The target is a response regulator from Eubacteriales.

Target sequence: MVRIVIYGEHAEETDGLEMMLRAILTEKQRWPVIHTYIGNLENYLHFVRGNPYLIMLVSARGEKGAQIVQRIRENNPAASLIWLSDEKNALEFWKLHANAFGLFPPEREQLEEVLTDCLSRTERRR

Starting minibinder sequence: MKFMKILVKNPTPDTEEAIAKARASEGIELSENKFLYFVDYKGKRYIYLVEIYEEAINITLLKIIDLN

All structures here are computed rather than measured, so read every effect on binding as a prediction.

## Round 1: positions 6 and 35

The paired swap I6->T/F35->M is predicted to be harmful, and the starting design stays. The binder's I6, on strand 1, rests against target F93, while its F35, on strand 3, meets target L91. The variant cannot be placed confidently on the target. Poorer nonpolar packing is a plausible cause, but neither swap can be blamed alone.

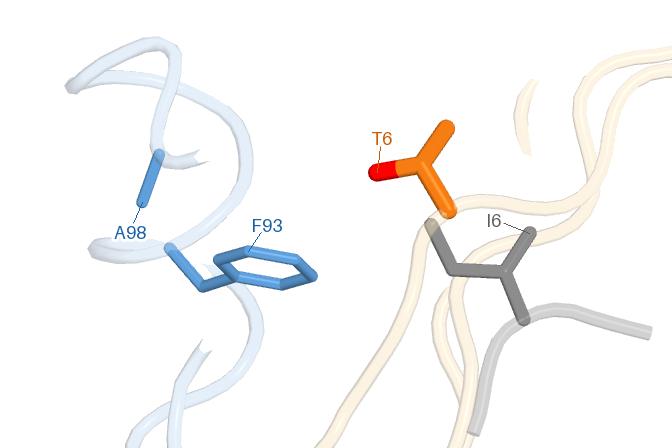
I6->T beside target F93 and A98, with the old side chain in gray, the new one in orange and target residues in blue. The close-ups each come from a single predicted structure, whose polar contacts are dashed; only those that persist from model to model count as bonds in the text.

## Round 2: position 20

A20->D, in the binder's first helix, is predicted to be very helpful and is carried forward. Alanine has no steady contact with the target. Aspartate lies against target H97, hydrogen-bonds to it and forms a salt bridge with target R121, which now also pairs with binder E16. The gain probably comes from giving this basic, polar patch a complementary negative charge.

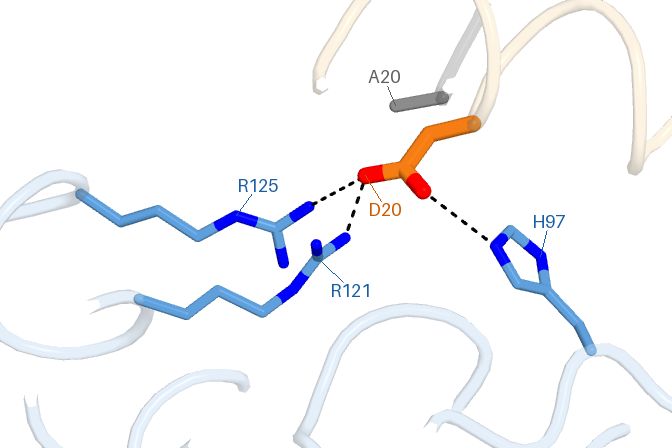
A20->D with target H97, R121 and R125.

## Round 3: positions 5 and 20

Together, K5->H/D20->E are predicted to be very harmful, and both are dropped. In the best design so far, K5 on strand 1 has no lasting target contact, whereas D20 engages target H97 and R121. That makes position 20 the likelier culprit, but the variant has no reliable bound model, and this round cannot separate the swaps.

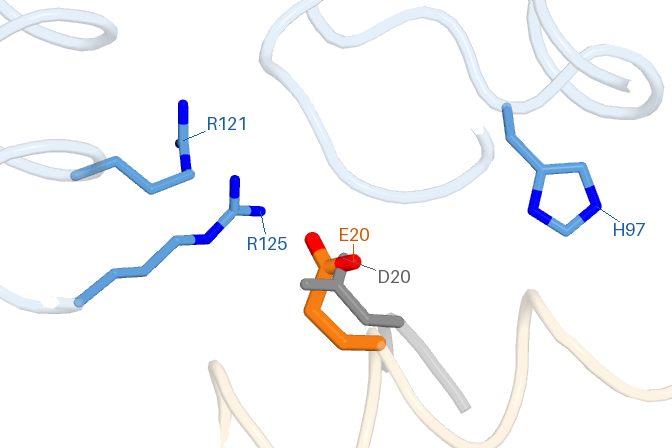
D20->E near target H97, R121 and R125.

## Round 4: position 59

I59->V is predicted to be helpful and joins D20 in the best design so far. Either side chain reaches from strand 5 to target W94, but with valine, binder I6 and I19 touch that tryptophan too. Binder K2 meanwhile trades hydrogen bonds to target L103, P105 and Q110 for a backbone hydrogen bond to target K88. Trimming a carbon may let the surrounding side chains close more snugly around W94.

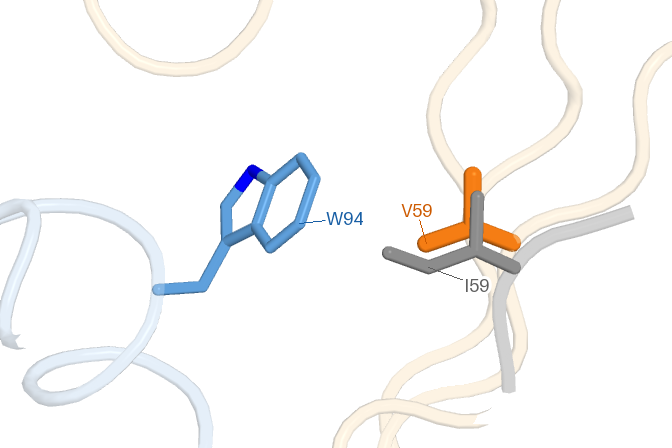
I59->V next to target W94.

## Round 5: position 3

In the binder's N-terminal loop, F3->M is predicted to be strongly harmful, so F3 stays. Its ring nestles among target L84, A100, F101, G102, P106, Q110, L111 and V114. Methionine no longer reaches P106, L111 or V114, and binder K2 loses its bond to target K88. A slim, flexible chain apparently fills this largely hydrophobic pocket less well than a broad ring.

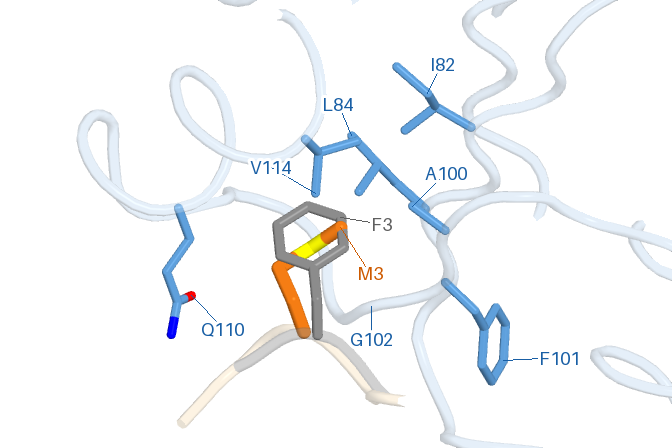
F3->M among target residues including L84, F101, Q110 and V114.

## Round 6: position 16

The swap E16->S is predicted to be harmful and is set aside. From helix 1, glutamate forms salt bridges with target R121 and R124. Serine, short and uncharged, offers only a hydrogen bond to R121. Binder K2 also changes partners, and binder I6 slips off target W94, but the lost charge pairing is the most direct explanation.

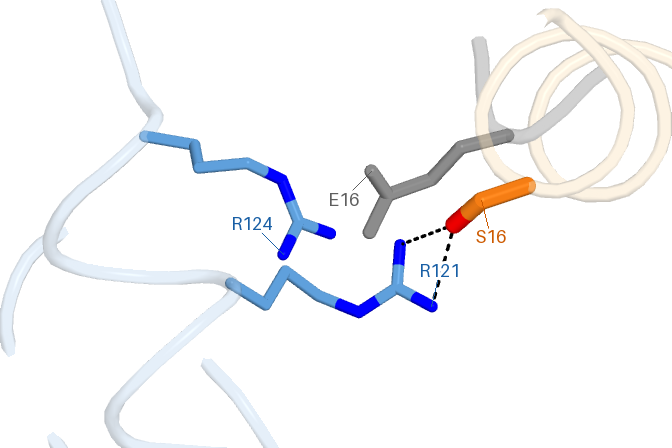
E16->S with target R121 and R124.

## Round 7: position 4

M4->F is predicted to be very harmful, leaving the best design so far unchanged. Methionine in this binder loop lies against target K88, A90, F93 and F101, and its backbone hydrogen-bonds to that of F101. Phenylalanine preserves all of this, and only the bond from binder K2 to target K88 disappears. The contacts do not explain so large a penalty, though a rigid ring may fit less comfortably.

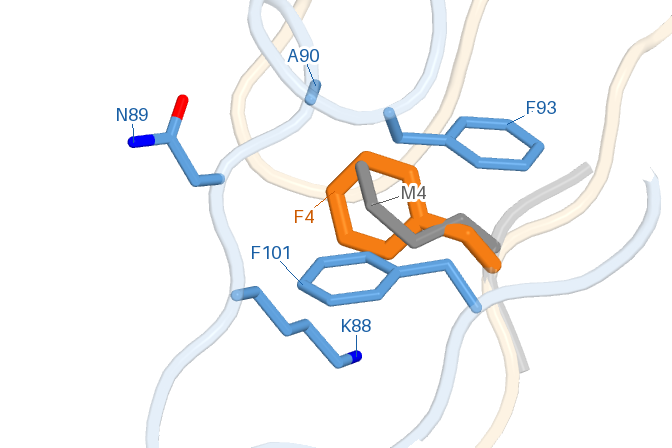
M4->F amid target K88, N89, A90, F93 and F101.

## Round 8: position 6

On strand 1, I6->Y is predicted to be severely harmful and is not kept. Isoleucine touches target F93 and W94 in the best design so far, while the tyrosine variant yields no trustworthy bound arrangement. The site may need a medium-sized nonpolar side chain. That would also fit the threonine result in round 1, although a second swap clouds that comparison.

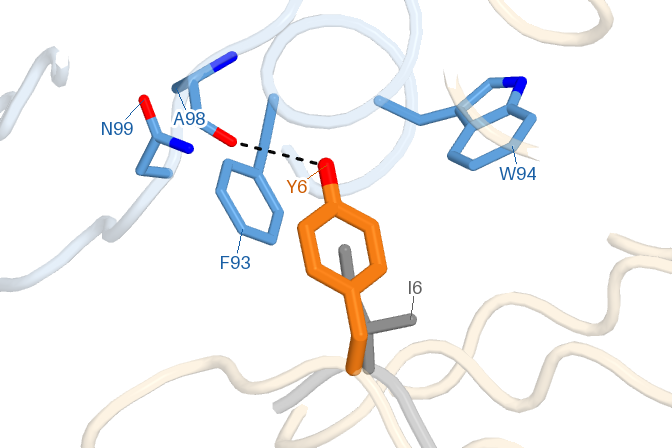
I6->Y near target F93, W94, A98 and N99.

## Round 9: position 4

M4->W is predicted to be highly harmful, so methionine remains. Tryptophan retains methionine's partners and adds target N89, while binder K2 again loses its bond to target K88. With both phenylalanine and tryptophan faring badly, the site seems to prefer a narrow, adaptable chain. Touching more of the target need not mean fitting it better.

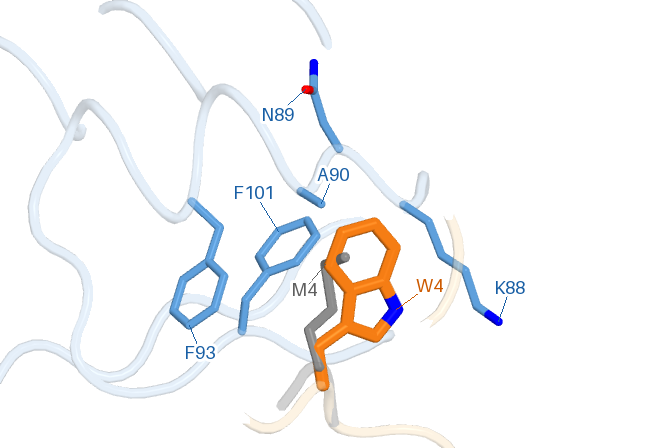
M4->W with target K88, N89, A90, F93 and F101.

## Round 10: position 20

On its own, D20->E is predicted to be very harmful, and aspartate is retained. Glutamate still forms the salt bridge with target R121 but gives up both the hydrogen bond and the packing with target H97. Contacts around binder K2 shift as well. Since the charge is unchanged, length is the likely issue: aspartate seems sized to engage H97 and R121 together. This swap could also account for round 3.

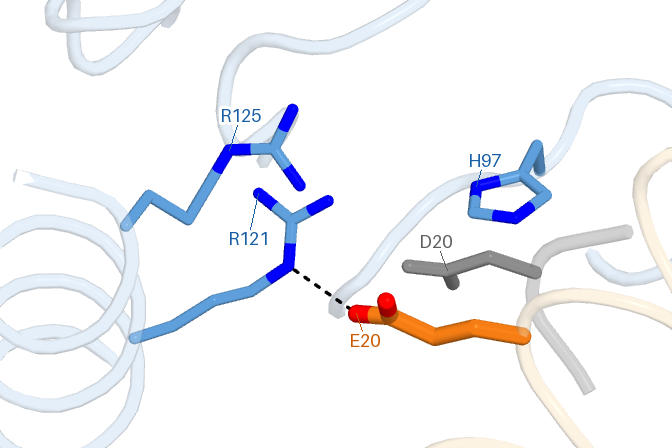
D20->E beside target H97, R121 and R125.

## Round 11: position 59

The swap V59->L is predicted to be strongly harmful, and valine stays. Leucine still touches target W94 and no other contact changes, so the contacts alone give no reason. Valine does outperform both of the larger residues, isoleucine and leucine, which suggests that space beside W94 is tight.

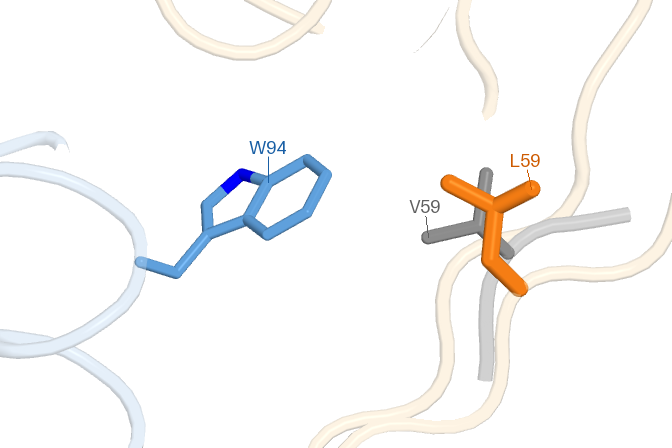
V59->L next to target W94.

## Round 12: position 23

In helix 1, R23->W is predicted to be very harmful and is discarded. Arginine lies along target W94 and H97 and hydrogen-bonds to the target backbone at F93, W94 and A98. No dependable complex emerges for the variant. Tryptophan presumably cannot reproduce the reach and spread of arginine's hydrogen-bond donors.

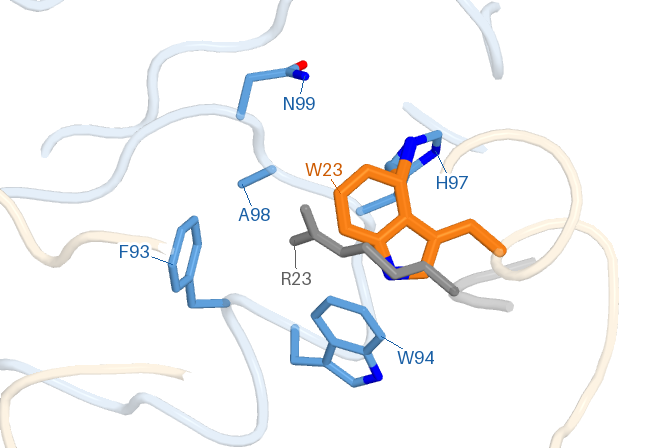
R23->W with target F93, W94, H97, A98 and N99.

## Round 13: position 37

Y37->K is predicted to be severely harmful, so the binder keeps its tyrosine on strand 3. That residue both presses against target W94 and hydrogen-bonds to it, whereas lysine only grazes it. Binder D20 also loses its hold on target H97. A ring bearing a hydroxyl probably suits W94 because it offers a flat surface and a polar partner at once.

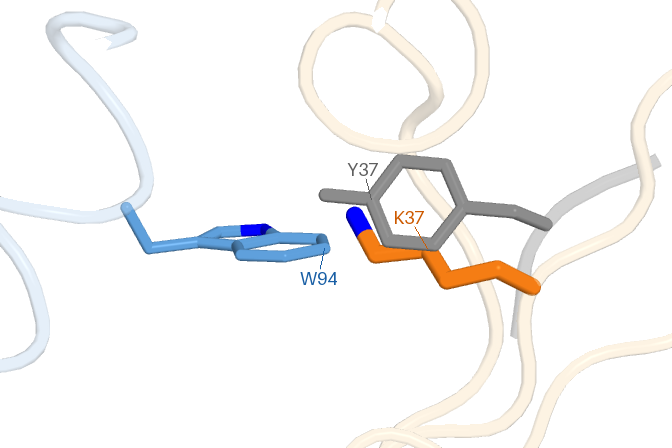
Y37->K beside target W94.

## Round 14: positions 34 and 57

The combination K34->S/I57->V is predicted to be helpful, and both swaps enter the best design so far. Position 34, on strand 3, has no steady target contact before or after. On strand 5, valine keeps isoleucine's contacts with target F93 and W94 but lets go of target A90, and binder M1 now reaches target L103. Less crowding near W94 would echo round 4, but the benefit cannot be assigned to either swap.

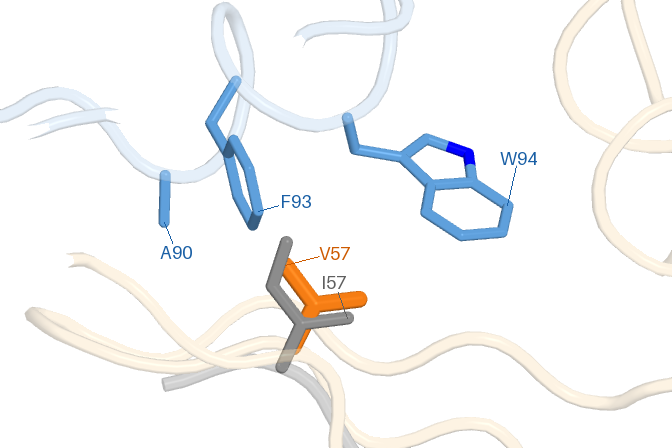
I57->V with target A90, F93 and W94.

## Round 15: position 35

F35->Q is predicted to be very harmful and is left out. Phenylalanine covers target L91 and K95, while glutamine merely brushes L91. Binder I52 also comes away from target L91 and W94, and binder M4 from target N89. Binder K5 gains salt bridges to target E113 and D117, and binder F3 reaches target I82, but these additions apparently cannot repay the lost hydrophobic packing.

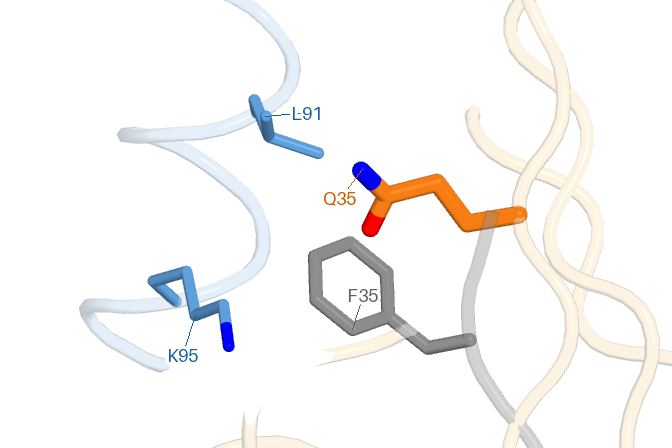
F35->Q near target L91 and K95.

## Round 16: positions 3 and 55

Made together, F3->H/E55->K are predicted to be highly harmful, and neither is adopted. Binder F3 fills the hydrophobic pocket, and E55, in another loop, forms a salt bridge with target K88. Histidine would make the pocket's occupant more polar, and lysine would bring like charges together. Either could matter, but the variant's placement is too uncertain to show what happens.

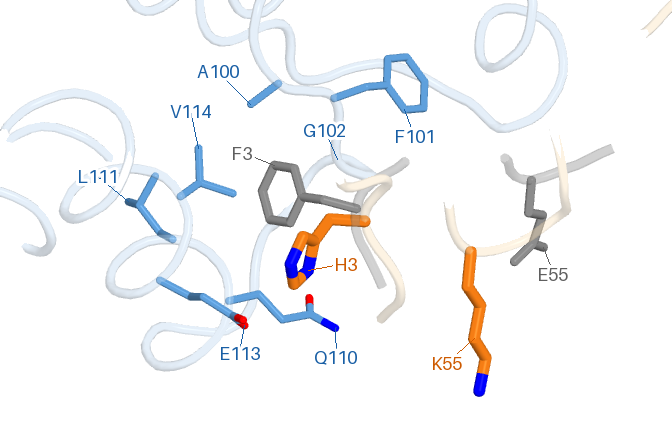
F3->H/E55->K, with target residues including A100, F101, Q110, L111 and V114.

## The resulting design

The best design overall comes from round 14. It carries A20->D/K34->S/I57->V/I59->V and is predicted to bind far better than the start.

Final sequence: MKFMKILVKNPTPDTEEAIDKARASEGIELSENSFLYFVDYKGKRYIYLVEIYEEAVNVTLLKIIDLN

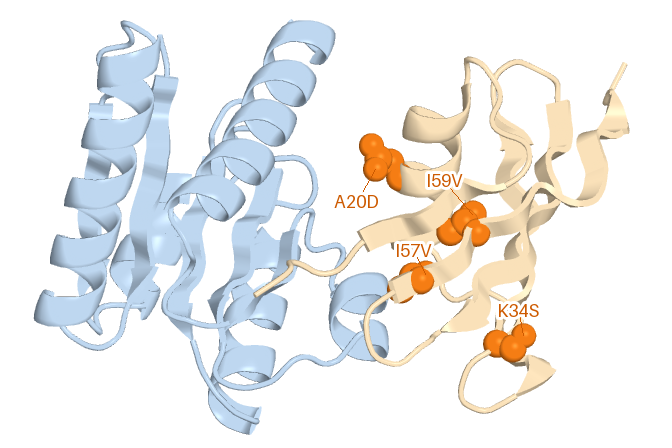
The whole final complex, with the target in pale blue, the binder in pale orange and side chains that differ from the start as orange spheres.

## What this target wants

The predictions favor a closely fitted, mostly nonpolar surface around target L91, F93 and W94. On the binder, that means isoleucine at 6, phenylalanine at 35, a hydrogen-bonding tyrosine at 37 and a compact valine at 59. Valine at 57 and serine at 34 are supported only as a pair. In the N-terminal loop, the models prefer phenylalanine at 3 for the pocket lined by target L84, L111 and V114, followed by a flexible methionine at 4.

Along the binder's helix, the favored chemistry is polar: glutamate at 16 for target R121 and R124, the shorter aspartate at 20 for target H97 and R121, and arginine at 23 for the target backbone around W94.

The predictions argue against aromatic bulk at binder positions 4, 6 and 23, against replacing the rings at 3, 35 and 37 with flexible chains, and against removing the charge at 16. At 20 and 59, even one extra carbon is expected to weaken binding.